A glutamate on a helix near the C-terminus marks the site considered here, its charge set among leucines, valines and a proline, with an N-terminal loop close by. The target is a PilZ domain-containing protein from Sphingomonas, and the binder is a nanobody.

Target sequence: MHSDLRRELRVQVCIESVMGSSMLGKRKVELLDISNLGCRVSCSLDVPTGTHVVLTMPSLSPISAQVRWSRQGGLGLRFATPLHPLVLERIVVLNRPH

Starting nanobody: QVQLQESGGGLVQPGGSLRLSCAASGTDYVLPIMGWYRQAPGKERELVASISLYGITEYAESVEGRFTISRDNVKNTLYLQMNSLKPEDTAMYYCRDEYGDSWGQGTQVTVSS

Computed backbone of the complex, before any changes:
């Protein structure tokens, strides 16, 4: 049965990160969920759809992304390049809650 | 709120096998790290095995080679295949969502002749 393998695996997280853009500078944000294709972050600013941002999680190189939606204190980001499964695995393992 | 329900426990002879299951409900997310713990009478709860999103596993030394943890991310279900069971494996077995710190109610495994 292969039909559900097309769904991206979306994981609930709580990861403090830095989001940067030329328009907004650097902002602390919190990742609320993540998949290989993108993430949702908390952010009190309304950021226009299409804005290019750089997301820096602990212990990882900066990741280029684009804002896909902005509403109610949250942003949906799509990564410029999908994360390799091993990268997502590393993010999950390194950011295990207390 | 994530809810975890174990099943598959029971009474088995030494050398036998059991397969435990843990169904997660109450979330559309894949649980990033899940584990099996056990608690024997008079002992502290101990980790038996854990598994990450894409399959990195850890096992207690006492069960390595005999138990196999696995998961189905589509069904959000965790499994423990227990082979070559010994009386020392008798315990209440619990499923745990390591990230959300949620526990199941437990399923009893009893290994006796």
């Amino acid at each position: 049965m292969h039909s559900d393998l097309r769904r991206e695996l979306r994981v609930q997280v709580c990861i403090e990160s830095v989001m940067g853009s030329s328009m907004l500078g650097k902002r602390k944000v919190e990742l609320l969920d993540i998949s290989n294709l993108g993430c949702r972050v908390s952010c009190s600013l309304d950021v226009p759809t299409g804005t290019h941002v750089v997301l820096t999680m602990p212990s990882l190189s900066p990741i280029s992304a684009q804002v896909r939606w902005s509403r109610q204190g949250g942003l949906g980001l799509r990564f410029a390049t999908p994360l390799h499964p091993l990268v997502l695995e590393r993010i999950v393992v390194l950011n295990r809650p207390h | 709120q994530v809810q975890l329900q174990e099943s598959g426990g029971g009474l088995v002879q030494p050398g036998g096998s059991l397969r435990l299951s843990c169904a997660a409900s109450g979330t559309d997310y894949v649980l990033p790290i899940m584990g099996w713990y056990r608690q024997a009478p008079g002992k502290e709860r101990e980790l038996v095995a854990s598994i990450s999103l894409y399959g990195i596993t850890e096992y207690a030394e006492s069960v390595e080679g005999r138990f196999t943890i696995s998961r189905d991310n589509v069904k959000n279900t965790l499994y423990l295949q227990m082979n070559s069971l010994k009386p020392e494996d008798t315990a209440m077995y619990y499923c745990r969502d390591e990230y959300g710190d949620s526990w199941g109610q437990g399923t009893q495994v009893t290994v006796s002749s």

All structures and outcomes here are computed, and none is measured in an experiment. Numbering is sequential along each chain and follows no antibody scheme.

Initially, the binder's CDR1 loop lies along target residues Leu9 to Gln12, CDR2 surrounds the glutamate, Glu89, and CDR3 reaches the end of the helix. Each trial edits the reference, the best nanobody so far, and is compared with it.

## Trial 1: positions 33 and 54

There is reason to expect that changing isoleucine 33 to aspartate and tyrosine 54 to asparagine makes binding much weaker. In the reference, Ile33 rests on target Val92 and Arg96, and Tyr54 on target Leu9, Pro85, Leu88 and Glu89. The variant cannot be placed reliably, perhaps because small polar groups cover these patches poorly.

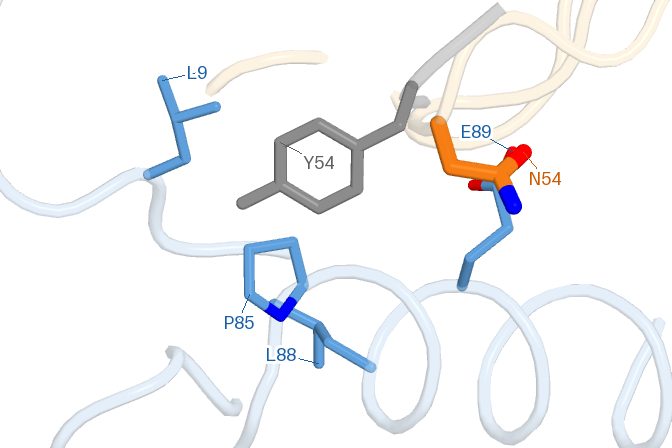
Tyrosine 54 (gray) to asparagine (orange), overlaid on the reference pose, with target Leu9, Pro85, Leu88 and Glu89 in blue. Here and below, any dashes link polar atoms that lie close in one sampled model; the text counts only contacts that most of the models share.

## Trial 2: positions 53 and 99

On changing leucine 53 to lysine and tyrosine 99 to threonine, affinity will probably fall sharply. Leu53 normally touches target Val11 and Leu88, while Tyr99 lies against target Val13, Val92, Arg96 and Pro97. No dependable complex emerges, and either the added charge or the missing ring could be responsible.

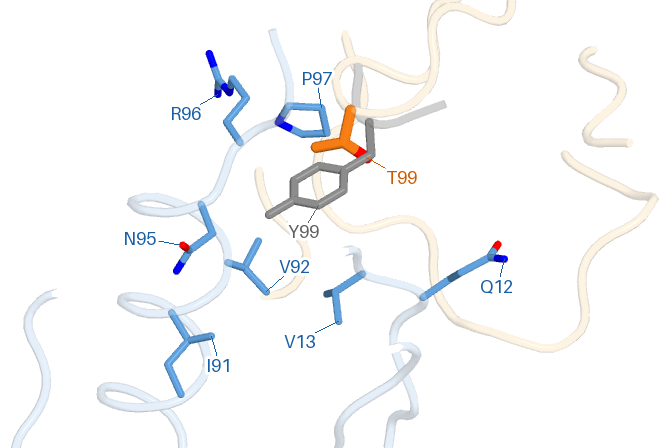
Tyrosine 99 to threonine, overlaid on the reference pose, with target Val13, Val92, Arg96 and Pro97.

## Trial 3: position 55

For the glycine 55 to threonine variant, predicted affinity improves. Glycine only grazes target Glu89, whereas threonine hydrogen-bonds to it through both backbone and side chain. Nearby packing also shifts, but supplying donors to the carboxylate is the likeliest explanation. This variant becomes the reference.

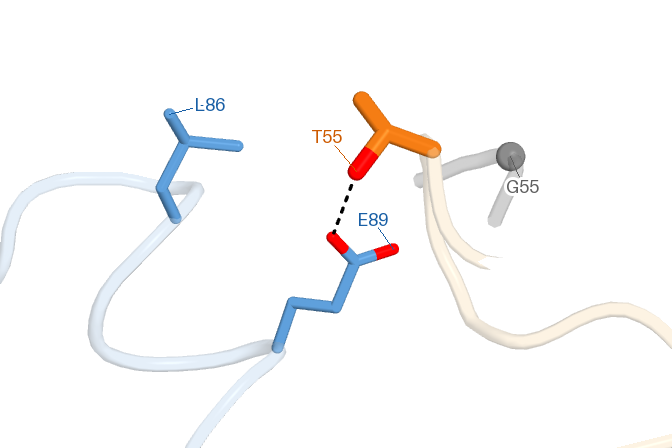
Glycine 55 to threonine, with target Leu86 and Glu89.

## Trial 4: positions 30 and 54

In the variant combining valine 30 to glutamate and tyrosine 54 to phenylalanine, the modelled interaction is greatly weakened. Glu30 gains a salt bridge to target Arg7 but loses target Val11, while Phe54 keeps the tyrosine's contacts. A charge beside target Leu9 may be costly, although the contacts do not explain so large a decline.

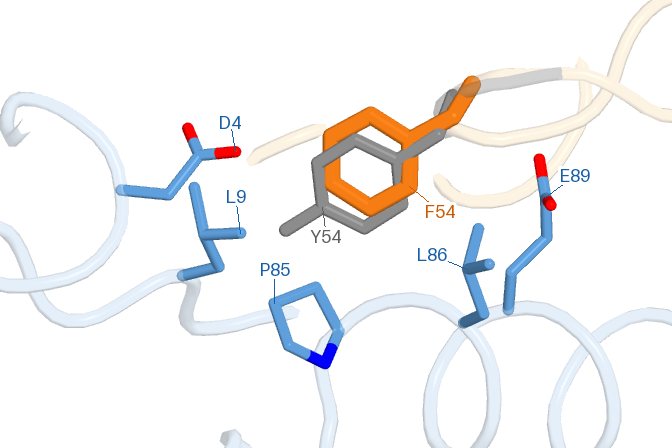
Tyrosine 54 to phenylalanine, with target Leu9, Pro85 and Glu89.

## Trial 5: positions 53 and 54

With leucine 53 to tryptophan and tyrosine 54 to leucine in place, the binder is predicted to fall far short of the reference. Its placement becomes uncertain. Tryptophan may be too bulky for the space Leu53 fills against target Val11, Leu88 and Val92, and leucine may substitute poorly for the flat ring at 54.

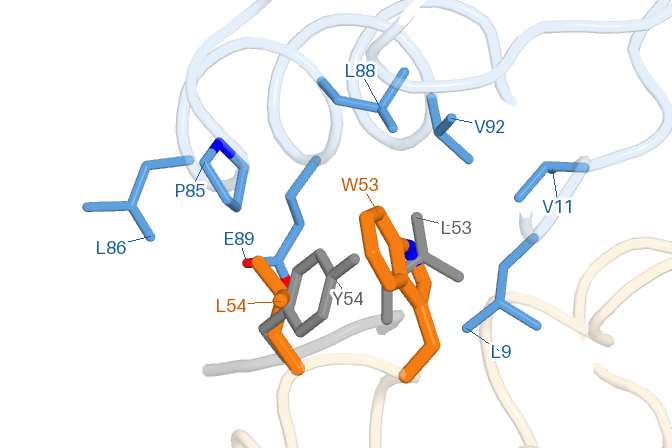
Leucine 53 to tryptophan and tyrosine 54 to leucine, with target Val11, Pro85, Leu88 and Val92.

## Trial 6: position 99

Tyrosine 99 to phenylalanine is likely to be detrimental to binding. The ring still meets target Val92, Arg96 and Pro97, but loses Val13 and the hydrogen bonds to the backbone of Val92 and Asn95. Since only the hydroxyl is removed, that group probably anchors the ring at the helix end.

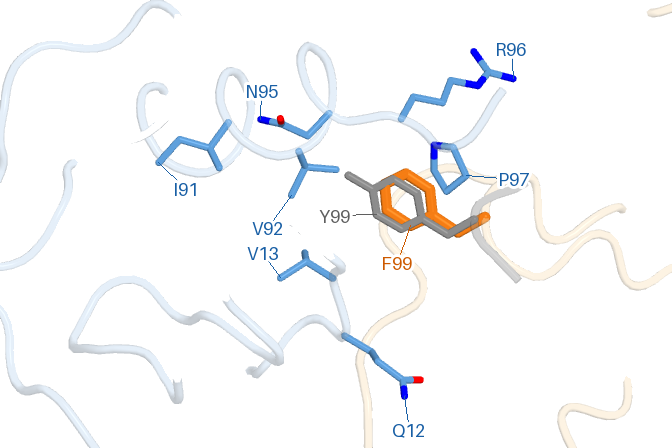
Tyrosine 99 to phenylalanine, with target Val13, Val92 and Asn95.

## Trial 7: positions 29 and 30

There is reason to expect stronger binding from tyrosine 29 to leucine together with valine 30 to threonine. Leu29 gives up hydrogen bonds to target Asp33 and Arg40 but retains most of the packing. Thr30 extends the backbone pairing with target Arg10 to Gln12, which also gains a hydrogen bond from binder Thr27. The loops may therefore fit more closely, though neither edit can be credited alone. Both are carried forward.

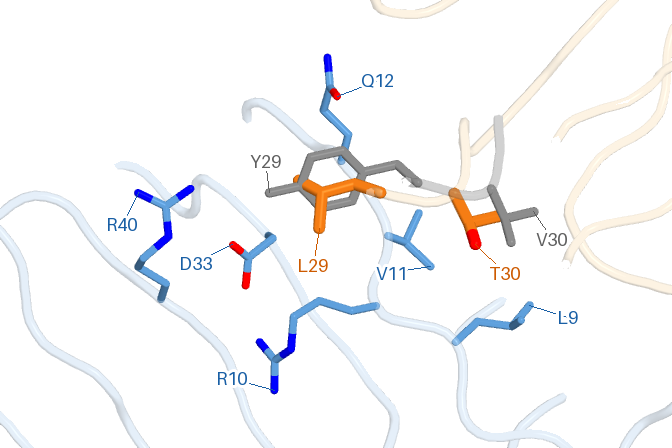
Tyrosine 29 to leucine and valine 30 to threonine, with target Arg10, Gln12, Asp33 and Arg40.

## Trial 8: positions 30 and 54

On changing threonine 30 to glutamine and tyrosine 54 to alanine, affinity will probably drop steeply. No credible bound arrangement is found. Alanine presumably cannot span target Leu5, Leu9, Pro85, Leu86 and Glu89 as Tyr54 now does, and glutamine may disturb the backbone pairing.

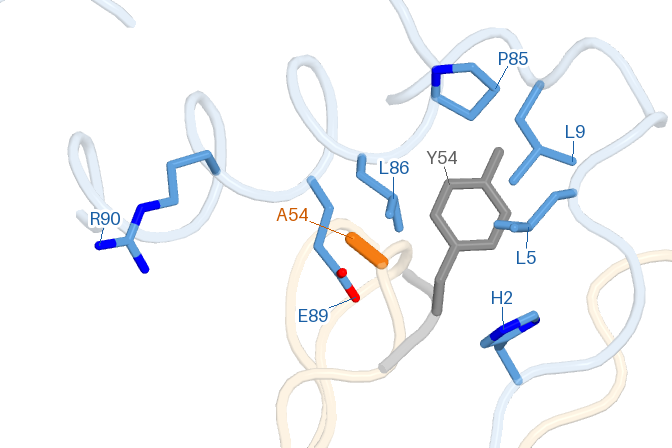
Tyrosine 54 to alanine, overlaid on the reference pose, with target Leu5, Leu9, Pro85 and Glu89.

## Trial 9: positions 55 and 99

For threonine 55 to glycine with tyrosine 99 to isoleucine, predicted affinity declines greatly. The edits remove the hydroxyls that bond to target Glu89 and to the helix end, which may be why the nanobody finds no clear position.

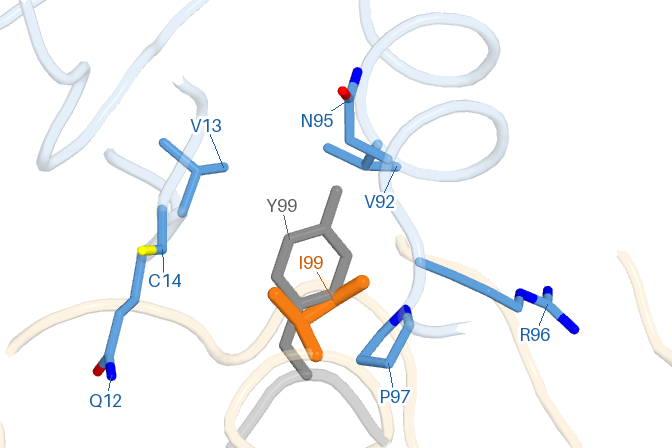
Tyrosine 99 to isoleucine, with target Val13, Val92 and Asn95.

## Trial 10: positions 50 and 54

In the variant combining serine 50 to arginine and tyrosine 54 to asparagine, the computed interaction is weakened. Ser50 scarcely reaches target Arg96, whereas Arg50 brings a like charge close to it. Asn54 keeps the backbone hydrogen bond to target Glu89 but none of the ring's packing. Repulsion and lost coverage may both contribute.

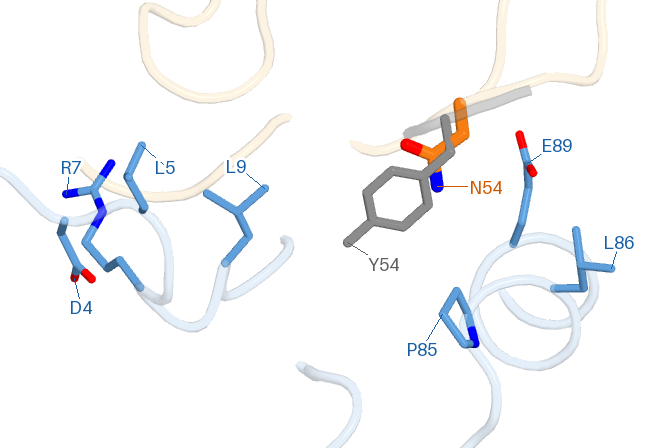
Tyrosine 54 to asparagine, with target Leu5, Leu9, Pro85 and Glu89.

## Trial 11: positions 50 and 52

With serine 50 to leucine and serine 52 to threonine in place, the binder is expected to underperform the reference. Leu50 remains marginal to the interface. Thr52 keeps the hydrogen bond to target Glu89 and reaches Val93, but binder Ile33 loses Val93, and binder Leu53 and Ile56 each lose a contact with Glu89. The extra methyl may crowd the loop.

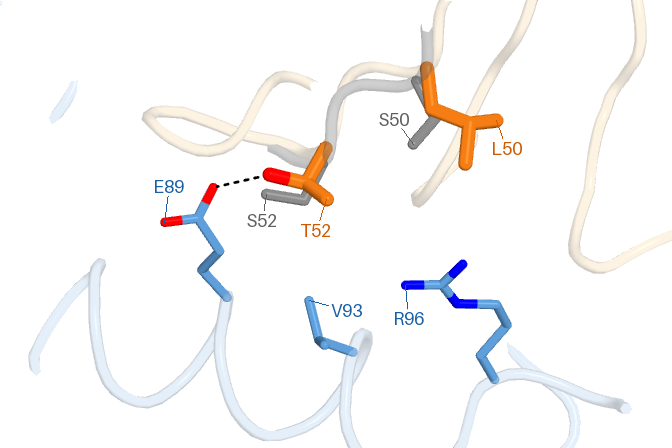
Serine 52 to threonine and serine 50 to leucine, with target Glu89, Val93 and Arg96.

## Trial 12: positions 30 and 99

Threonine 30 to valine with tyrosine 99 to isoleucine is likely to be highly detrimental to binding. Val30 preserves the backbone pairing, although binder Thr27 loses its bond to target Gln12. Ile99 retains only target Arg96 and Pro97, forfeiting Val13, Val92 and both hydrogen bonds, a loss consistent with trial 6.

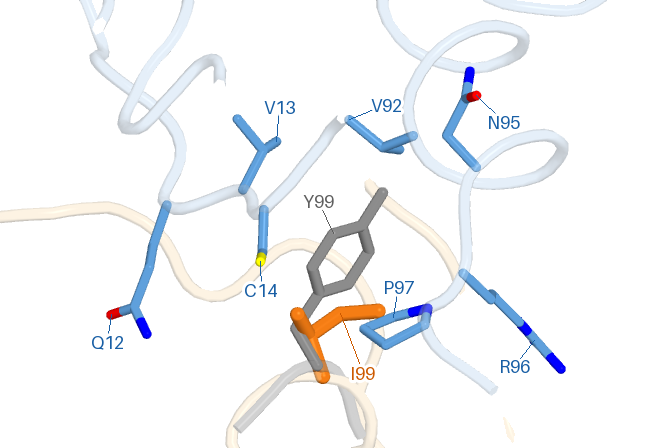
Tyrosine 99 to isoleucine, with target Val13, Val92, Arg96 and Pro97.

## Trial 13: positions 52 and 99

There is reason to expect that serine 52 to glycine with tyrosine 99 to arginine makes binding far weaker. The complex is too uncertain to interpret. Glycine lacks the hydroxyl that bonds to target Glu89, and arginine probably suits neither the target's valines nor its Arg96.

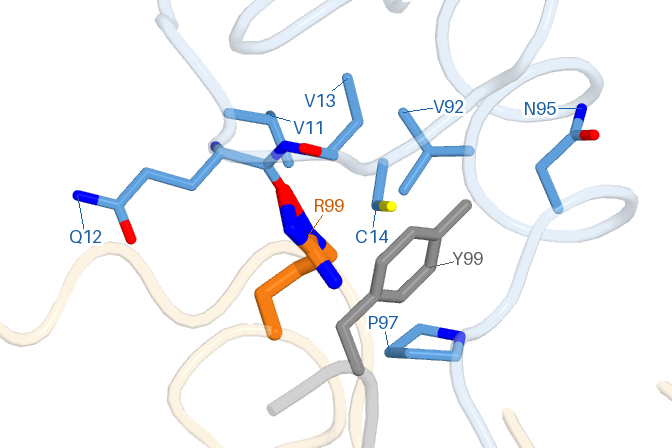
Tyrosine 99 to arginine, with target Val13, Val92, Asn95 and Pro97.

## Trial 14: positions 31 and 52

On changing leucine 31 to tryptophan and serine 52 to threonine, affinity will probably decrease greatly. No reliable pose results. Leu31 only brushes target Val11 and Gln12, so its contacts explain little. Tryptophan might reshape CDR1, adding to any crowding by Thr52 near target Glu89.

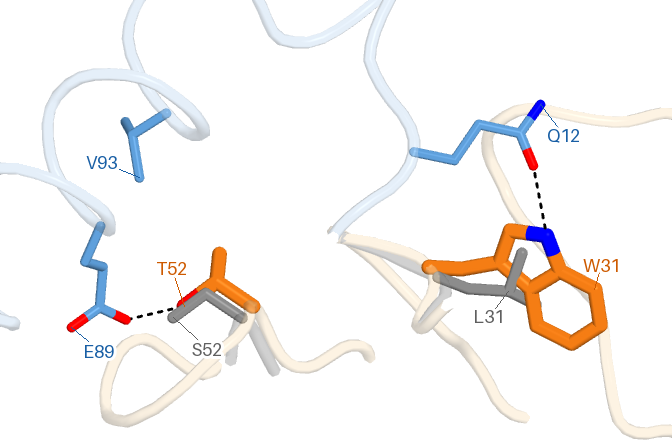
Serine 52 to threonine and leucine 31 to tryptophan, with target Gln12, Glu89 and Val93.

## Trial 15: positions 30 and 54

For threonine 30 to serine with tyrosine 54 to asparagine, predicted affinity declines sharply. Unlike the Asn54 variant of trial 10, this one has no trustworthy pose. Serine lacks threonine's methyl and may pack less well against target Leu9 and Val11, compounding the loss of the ring.

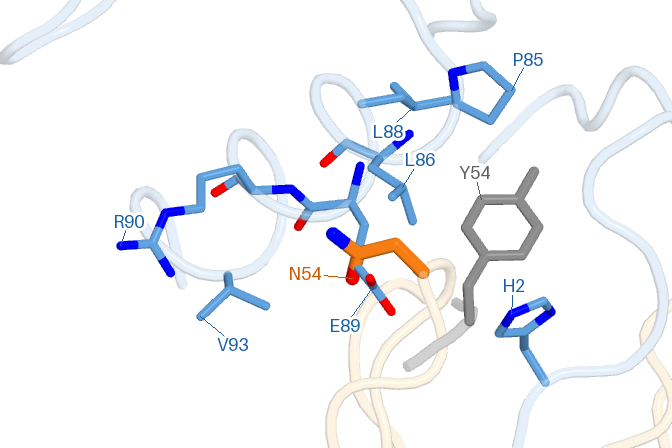
Tyrosine 54 to asparagine, overlaid on the reference pose, with target Pro85, Leu86 and Glu89.

## Trial 16: positions 51 and 98

In the variant combining isoleucine 51 to alanine and glutamate 98 to glutamine, the modelled interaction is strengthened. Glu98 makes no lasting contact, whereas Gln98 lies against target Arg96 and hydrogen-bonds to the backbone of Pro97, plausibly because an amide can act as a donor. Binder Tyr99 adds a bond to the Arg96 backbone. Position 51 has no consistent target contact in either form, but an indirect contribution remains possible. Both edits enter the reference.

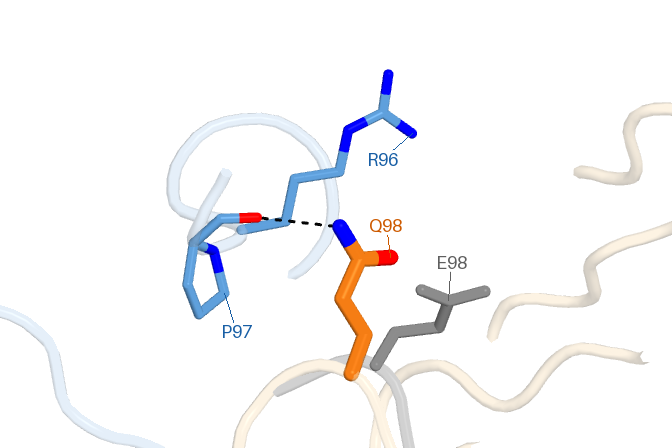
Glutamate 98 to glutamine, with target Arg96 and Pro97.

## Trial 17: position 54

With tyrosine 54 to arginine in place, the nanobody is predicted to bind less well than the reference. Arg54 still touches target Pro85 and keeps its backbone bond to Glu89, but no longer packs against Leu9 or Glu89. Binder Leu53 also loses its backbone bond to Glu89. The ring's shape seems more useful here than a positive charge, which forms no salt bridge.

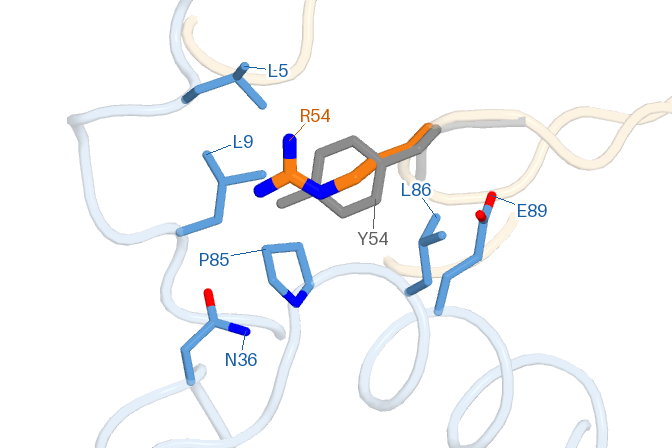
Tyrosine 54 to arginine, with target Leu9, Pro85 and Glu89.

## The resulting interface

The best design carries the edits of trials 3, 7 and 16, and is predicted to bind far better than the starting nanobody.

Final sequence: QVQLQESGGGLVQPGGSLRLSCAASGTDLTLPIMGWYRQAPGKERELVASASLYTITEYAESVEGRFTISRDNVKNTLYLQMNSLKPEDTAMYYCRDQYGDSWGQGTQVTVSS

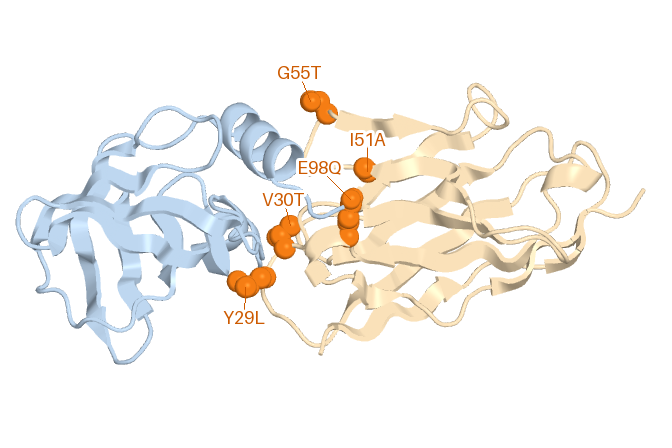
The final complex, with the target pale blue, the binder pale orange and the side chains that differ from the start as orange spheres.

The predictions favor a binder that surrounds target Glu89 with neutral hydrogen-bond donors: the hydroxyls of Ser52 and Thr55 and the backbone of residues 53 to 56. Beside these, they favor leucine at 53 and tyrosine at 54 to cover the nonpolar surface. At the helix end they favor tyrosine at 99, hydroxyl included, and glutamine at 98, tested only with alanine at 51. Along the target's N-terminal loop they favor backbone pairing, with leucine at 29 and threonine at 30 as a pair.

They weigh against replacing binder Tyr54 or Tyr99, since every such variant fares worse. Less certainly, because the edits come in pairs, they disfavor charges at binder positions 30, 33, 50 and 53, tryptophan at 31 or 53, and either enlarging or removing the side chain of Ser52.